Nanobody substitutions against a DUF86 domain-containing protein from Mycolicibacterium

Target sequence: MGLNSVQRERICGHLEFGVSRLRDLKASDVPSRAALENVDVLDAVLMKLQGAGESLHGVERAVNPKRKEDSKDPHYLDVRYPSEHWKGARHLRNIISHGYVTVDNDIVWDVIQNHVDGLIADMIAVIRDLSP

Starting nanobody, numbered sequentially along the chain: QVQLVESGGGLVQPGGSLRLSCAASGFPIRLYNMYWVRQAPGKGPEWLSHMNAVTGELKYTDSVKGRFTISRDNAKNTLYLQMNSLKPDDTAVYYCVASYYWQPDVDYWGQGTQVTVSS

Predicted structure:
Amino acid sequence: MGLNSVQRERICGHLEFGVSRLRDLKASDVPSRAALENVDVLDAVLMKLQGAGESLHGVERAVNPKRKEDSKDPHYLDVRYPSEHWKGARHLRNIISHGYVTVDNDIVWDVIQNHVDGLIADMIAVIRDLSP
Amino acid sequence: QVQLVESGGGLVQPGGSLRLSCAASGFPIRLYNMYWVRQAPGKGPEWLSHMNAVTGELKYTDSVKGRFTISRDNAKNTLYLQMNSLKPDDTAVYYCVASYYWQPDVDYWGQGTQVTVSS
Repeated sequence: MGLNSVQRERICGHLEFGVSRLRDLKASDVPSRAALENVDVLDAVLMKLQGAGESLHGVERAVNPKRKEDSKDPHYLDVRYPSEHWKGARHLRNIISHGYVTVDNDIVWDVIQNHVDGLIADMIAVIRDLSP
Repeated sequence: QVQLVESGGGLVQPGGSLRLSCAASGFPIRLYNMYWVRQAPGKGPEWLSHMNAVTGELKYTDSVKGRFTISRDNAKNTLYLQMNSLKPDDTAVYYCVASYYWQPDVDYWGQGTQVTVSS
């Protein structure tokens, strides 16, 4: 069940990209829930959240390149690095990426306020565990 | 602490209507996927209706589509199920179920309310 060095590097690369997107989101310092009513602000936030969720899917493909996006097999991260943040981040990315659905701004605000910091911390913990 | 309490069940004749309520405490229902589930005697649970927290989308199983309406009042922190054109086959215990949008595989259940449709 061990990862080879190429897989470890690819996993870390995906997670570093995700962390970068989430740090950019924090640096944008969205001032209030009401700021999300500006479509340009909202779209920028959603793009960064989507990028973070994409990084989690990238980890799974680095572990198993044949994994299909709709697979019901257990996720590597859920098994090896349990976190309260993986499922929510992947779920949100799936909603954003599947198109015409509108994401509730109250939910977007709650993610910013309550889940971004923990998601970053858990991604960094995986990077550190996989880096020699 | 997450708590869900259903009410509004009872005995009703076929063709009648009932409105079920689910009062939530300890969390804002706006941030939760909300469901109505029923369990008829001798049957497994049937997931009737779903309100998606992230998108606001409403979904219904075919057996209740057009007859049942899920709704919520965020100010009262209460979920509703309006049940119209009730049939004997709708007889069941009805449960309110909640799942936090960020941890969607963890479900919280109420104690249920009995609905009996009989002439």

All structures and binding outcomes described here come from computation, and none has been measured.

Trial 1. L31A/A53E/T55S is strongly disfavored by the calculation. In the starting nanobody, Leu31 of CDR1 rests against the target's Asp110. In CDR2, Ala53 grazes the target's Asp104 and Ile107, and Thr55 lies against its Ile95 and Val101. The variant has no reliably modelled binding mode. Two of the substitutions remove nonpolar surface and the third brings a carboxylate near an acidic target residue, so any of them could be responsible. The starting design remains the running best.

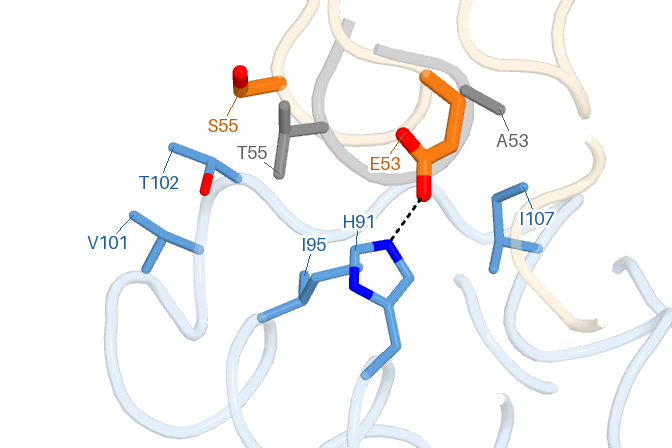
A53E and T55S near the target's His91, Ile95, Val101 and Ile107, with old side chains in gray, new ones in orange and target residues in blue. Dashes in these pictures mark polar contacts in a single prediction; some don't hold up in repeat predictions, and the text doesn't count them.

Trial 2. Q103D gives a clear predicted gain. Gln103, in CDR3, only brushes the target's loop residue Glu84, whereas the shorter aspartate settles against it. Closer contact between two acids does not explain an improvement. The new charge may benefit from the target's nearby Lys87, although no direct interaction with it appears. Q103D is carried forward in the running best.

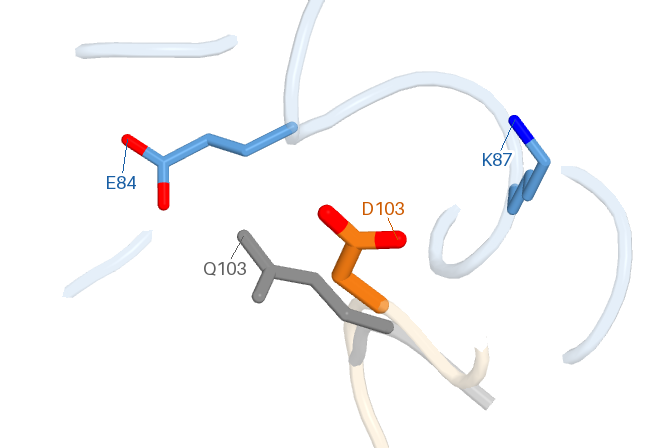
Q103D with the target's Glu84 and Lys87.

Trial 3. With W102L, predicted binding is far weaker than for the running best. Trp102 of CDR3 lies across the target's helical residues His85, Gly88, Ala89, Val111 and His115. It also hydrogen-bonds to His85, and its backbone bonds to that of Gly88. The leucine variant cannot be placed on the target with confidence. Glycine and alanine leave room on a helix for a broad ring, and leucine is probably too small to fill it. Trp102 stays.

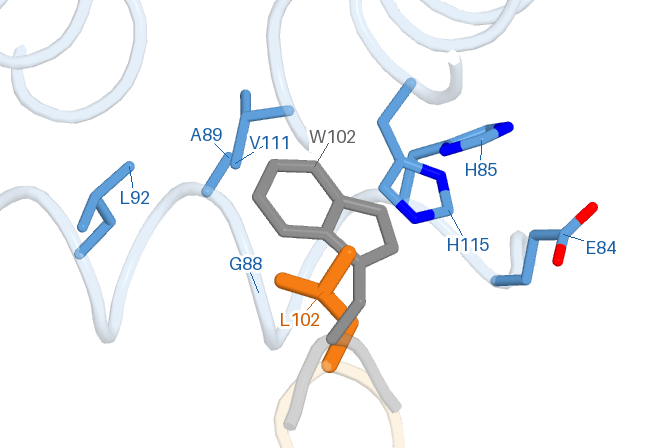
W102L overlaid on the earlier design's pose, among the target's His85, Gly88, Ala89, Val111 and His115.

Trial 4. Y101I underperforms badly in silico. The binder's Tyr101, also in CDR3, covers the target's Ile107, Asp110 and Val111 and forms a hydrogen bond with Asp110. With isoleucine, no dependable complex emerges. Tyrosine appears to suit this mixed helical surface because it offers a ring to the aliphatic side chains and a hydroxyl to the acid. Isoleucine has neither, and is not kept.

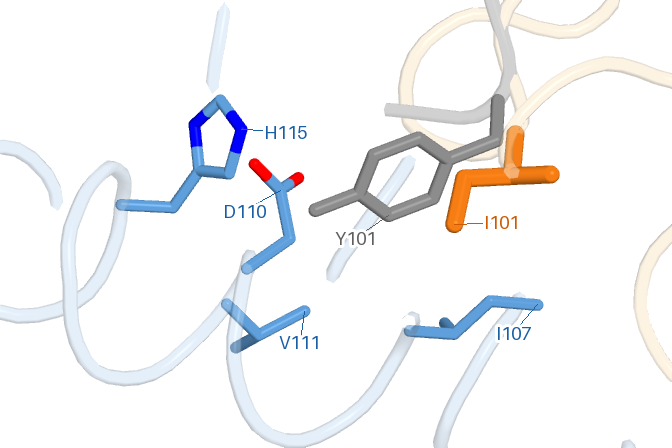
Y101I with the target's Ile107, Asp110, Val111 and His115.

Trial 5. Y101L produces a large predicted loss. The packing and hydrogen bond that Tyr101 provides give way to an uncertain binding mode. Leucine branches farther from the backbone than isoleucine, yet the result is the same, which suggests that the position needs more than an aliphatic group of a different shape. The running best keeps its tyrosine.

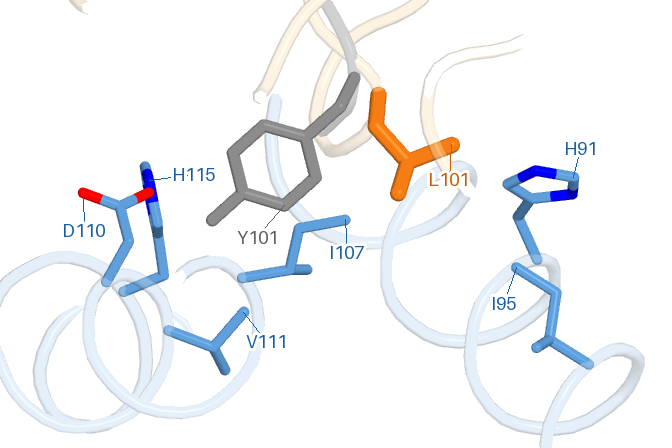
Y101L near the target's Ile95, Ile107, Asp110 and Val111.

Trial 6. I29L/G56R/V106E leaves predicted binding essentially unchanged. Binder positions 29 in CDR1 and 106 in CDR3 make no lasting contact with the target before or after substitution. In CDR2, Arg56 reaches the target's Asp104, which glycine did not, and forms a salt bridge. The charges are complementary, but an exposed ion pair may be worth little once it displaces water, or the other substitutions may offset it. None is adopted from this trial.

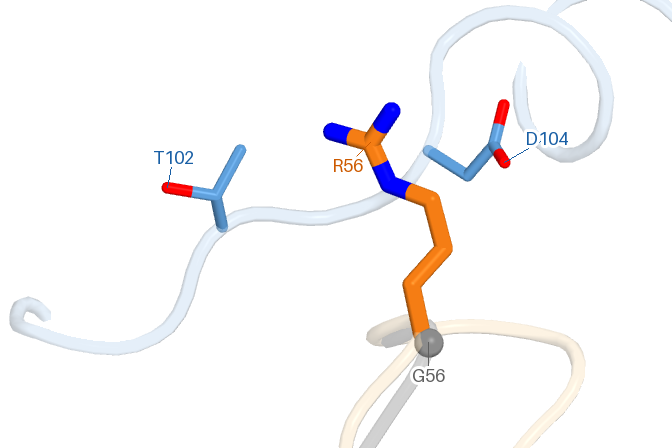
G56R with the target's Thr102 and Asp104.

Trial 7. The calculation heavily disfavors T55D/W102F/P104I. Binder Thr55 had contacted the target's Ile95 and Val101, Trp102 had occupied the site around Gly88, and Pro104 of CDR3 had leaned on Lys87. The variant's position on the target is unresolved. Aspartate puts charge against a nonpolar patch, phenylalanine shrinks the ring and removes its hydrogen-bond donor, and isoleucine releases the backbone restraint of proline. These effects cannot be separated, and the set is discarded.

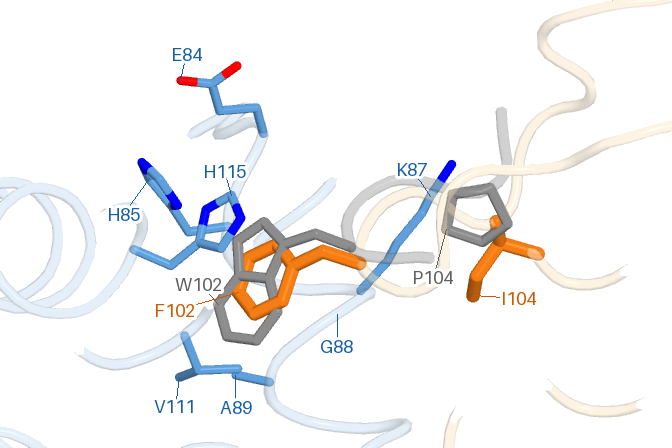
W102F and P104I near the target's His85, Lys87, Gly88, Val111 and His115.

Trial 8. W102Q falls far short of the running best in silico. Glutamine could in principle donate a hydrogen bond to the target's His85, as tryptophan does, but the model finds no convincing arrangement of the two proteins. A donor on a narrow, flexible side chain seems unable to replace the indole's packing over the target's Gly88, Ala89 and Val111. Tryptophan is retained.

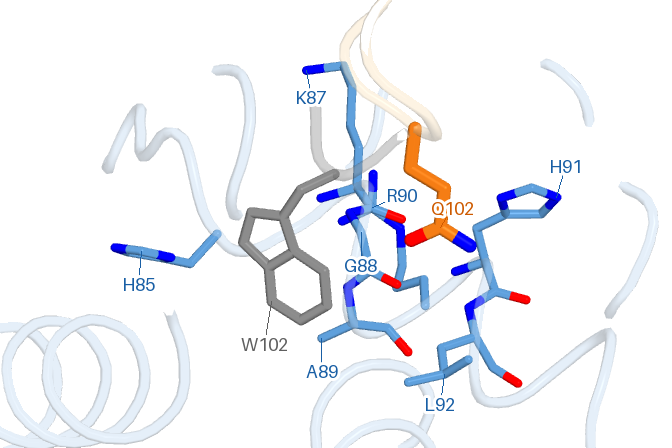
W102Q superimposed on the earlier design's pose, beside the target's His85, Gly88, Ala89 and Leu92.

Trial 9. For W102S, the predicted loss is large. Serine removes nearly all of the side chain that spanned the target's His85 and His115, and the complex is no longer well defined. The backbone groups available to bond with the target's Gly88 remain in every replacement, so that bond probably depends on the indole to hold the loop in place. The running best is unchanged.

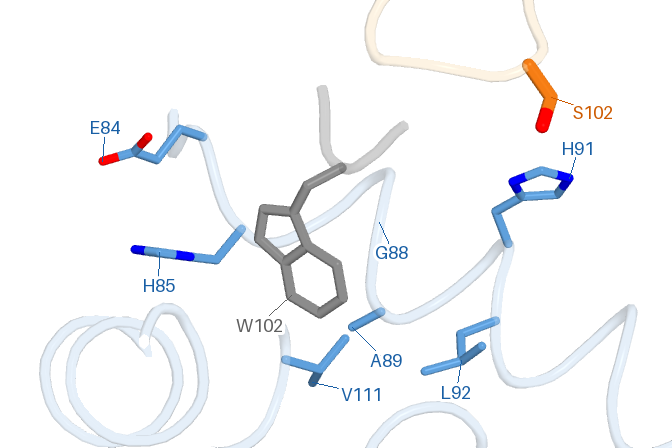
W102S set into the earlier design's pose, with the target's His85, Gly88, Ala89 and Val111.

Trial 10. A53Y/Y100F/D103I makes predicted binding much weaker. In the running best, Ala53 sits just within reach of the target's Asp104 and Ile107, Tyr100 of CDR3 packs against and hydrogen-bonds to His115, and Asp103 touches Glu84. No trustworthy pose is obtained for the variant. A large ring at position 53 may crowd the interface, phenylalanine lacks the tyrosine hydroxyl, and isoleucine removes the aspartate favored in trial 2. The cause may be any of these, and all are dropped.

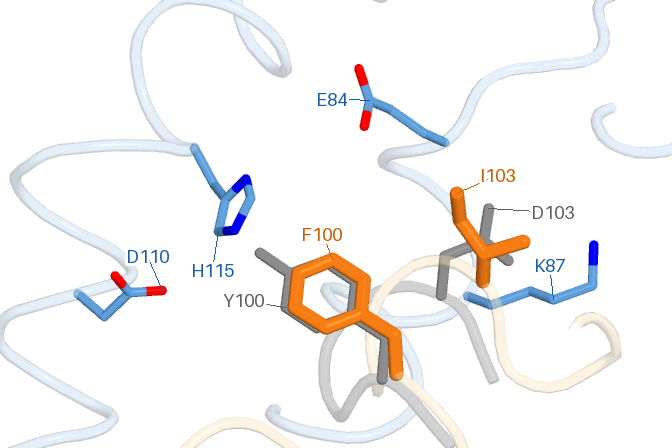
Y100F and D103I placed on the earlier design's pose, with the target's Glu84, Lys87, Asp110 and His115.

Trial 11. Y101N is disfavored by a wide margin in the calculation. The binder's tyrosine had both covered the target's Ile107 and Val111 and bonded to Asp110, and the asparagine variant has no clear docking position. Asparagine can donate hydrogen bonds but is short and offers little nonpolar surface. Taken with isoleucine and leucine, it suggests that the site needs the reach and area of the ring, perhaps together with the hydroxyl. Tyr101 stays.

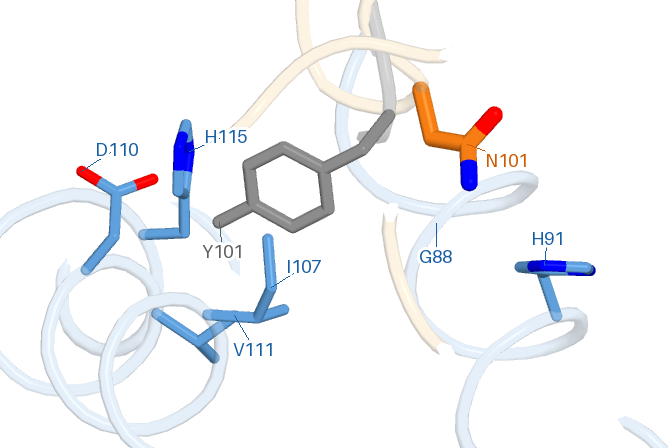
Y101N among the target's His91, Ile107, Asp110 and Val111.

Trial 12. L31F/V54L/D103F substantially underperforms the running best in silico. The complex is still modelled, and the new rings touch more of the target: Phe31 extends from Asp110 to Asp106 and Ile107, and Phe103 extends from Glu84 to His85 and His115. In CDR2, Leu54 keeps the backbone hydrogen bond to the target's Asp104 and the contact with Ile107, but trades valine's contacts with Ile95 and Val103 for one with His91. Leaving that nonpolar patch may be costly, as may losing the binder's Asp103. Broader contact does not ensure a better fit, and the set is rejected.

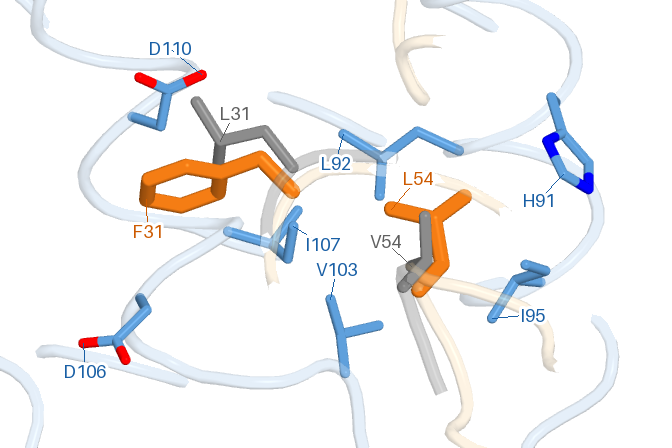
V54L and L31F with the target's His91, Ile95, Val103, Asp106, Ile107 and Asp110.

Trial 13. Y101N/D103E/P104A brings a steep predicted loss. The original binder residues contact the target around Asp110, at Glu84 and at Lys87, respectively, while the variant yields no credible bound structure. Y101N alone had a similar effect in trial 11, so this result says little about lengthening the acid at position 103 or removing the proline at 104. Nothing is carried forward.

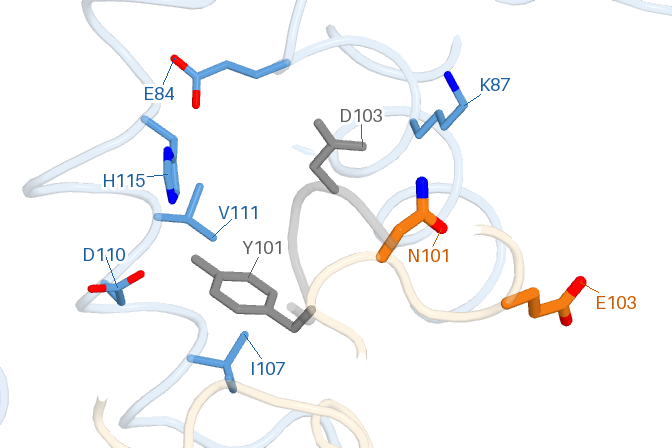
Y101N and D103E overlaid on the earlier design's pose, near the target's Glu84, Lys87, Ile107 and Asp110.

Trial 14. With L31V, predicted binding is plainly weaker. The binder's Leu31 rests on the target's Asp110, and valine keeps this contact while adding one with Ile107, so the contacts do not account for the decline. The shorter side chain, branched next to the backbone, may fit less closely or alter the shape of CDR1. Leu31 remains in the running best.

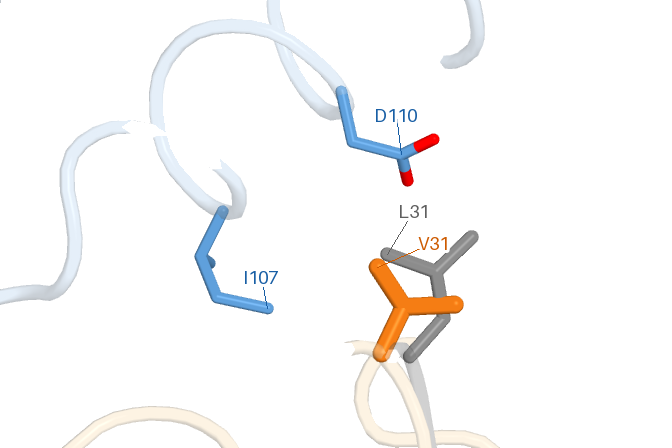
L31V beside the target's Ile107 and Asp110.

Trial 15. R30Y/V54I/G56R clearly outperforms the running best in silico. Arg30 of CDR1, which formed a salt bridge with the target's Asp106 in the starting design, only skims Asp106 and Ile107 by this stage, whereas Tyr30 packs against Asp106. Ile54 loses contact with the target's Ile107 but preserves the backbone hydrogen bond to Asp104 and, unlike leucine, stays on Ile95 and Val103, perhaps because it shares valine's β-branch. Arg56 again forms a salt bridge with Asp104. That bridge accompanied no net gain in trial 6, and no variant isolates any of these substitutions. All three enter the new running best.

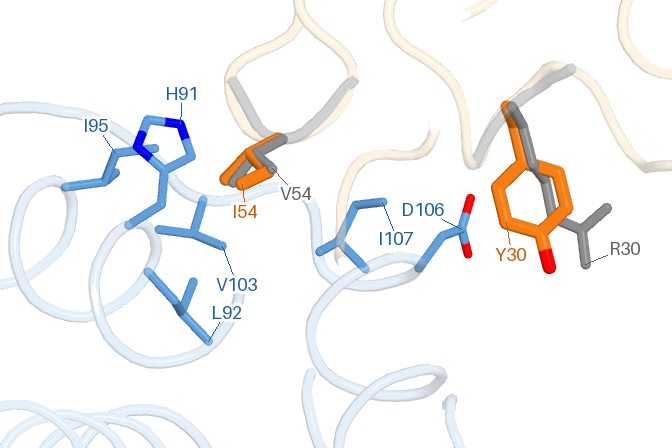
V54I and R30Y with the target's Ile95, Val103, Asp106 and Ile107.

Trial 16. E57T/S99E/V106E is disfavored by the calculation. Binder position 57 in CDR2 and positions 99 and 106 in CDR3 have no persistent target contact in either form, so the effect seems indirect. Elsewhere, Ile54 gains contact with the target's Ile107, Trp102 bonds to the backbone of Glu84, and Asp103 packs against Glu84, while Tyr100 loses its packing on His115. The added glutamates may shift CDR3 or be repelled by the target's acidic residues. The running best stands.

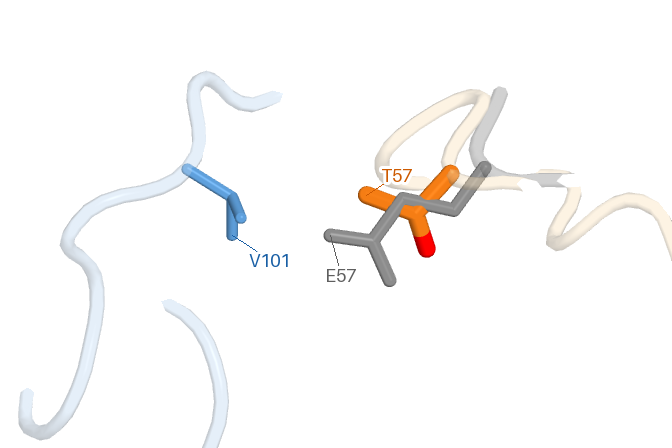
E57T with the target's Val101.

Trial 17. N52D/E57T/V106E performs about as well as the running best in silico. Like the other two positions, binder residue 52 in CDR2 stays out of steady contact before and after. Ile54, Trp102 and Asp103 gain the same contacts as in trial 16, but Tyr100 keeps its packing on the target's His115. The comparison points to S99E as the likelier source of the previous loss, although a compensating effect of N52D cannot be excluded. These substitutions are not adopted.

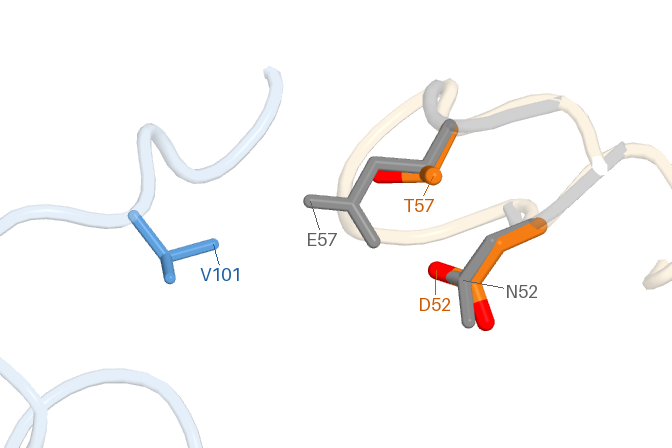
N52D and E57T with the target's Val101.

The best design overall is that of trial 15, which carries R30Y/V54I/G56R/Q103D. Its interface is modelled with confidence, and its predicted binding is far stronger than that of the starting nanobody.

Final sequence: QVQLVESGGGLVQPGGSLRLSCAASGFPIYLYNMYWVRQAPGKGPEWLSHMNAITRELKYTDSVKGRFTISRDNAKNTLYLQMNSLKPDDTAVYYCVASYYWDPDVDYWGQGTQVTVSS

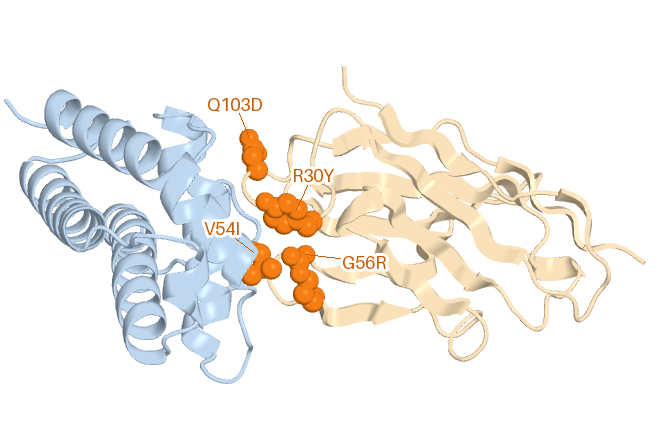
The whole final complex, with the target in pale blue, the binder in pale orange and side chains that differ from the start as orange spheres.

Against this target, the predictions favor an aromatic CDR3 lying across the helices. Binder position 102 calls for tryptophan, whose broad ring covers the target's Gly88, Ala89 and Val111 and which hydrogen-bonds to His85. Position 101 calls for tyrosine, which packs on Ile107 and Val111 and bonds to Asp110. Beside them, Tyr100 engages the target's His115, and Pro104 and Asp105 meet Lys87 through packing and a salt bridge, though these are not tested singly. Aspartate is preferred to glutamine at position 103, even though it has no steady target contact in the final model.

In CDR2, the favored designs place a β-branched nonpolar residue at position 54 against the target's Ile95 and Val103, with its backbone bonded to Asp104, and Thr55 against Ile95 and Val101. In CDR1, leucine is preferred to valine at position 31, beside the target's Asp110. Tyr30 on the target's Asp106 and Arg56 paired with its Asp104 are supported as a set with Ile54.

The calculations argue most firmly against replacing Tyr101 or Trp102 with smaller aliphatic or polar side chains. They also give reason for caution with combinations that add bulk at positions 31, 54 and 103 or put an acid at position 99, since both gain contacts yet weaken predicted binding.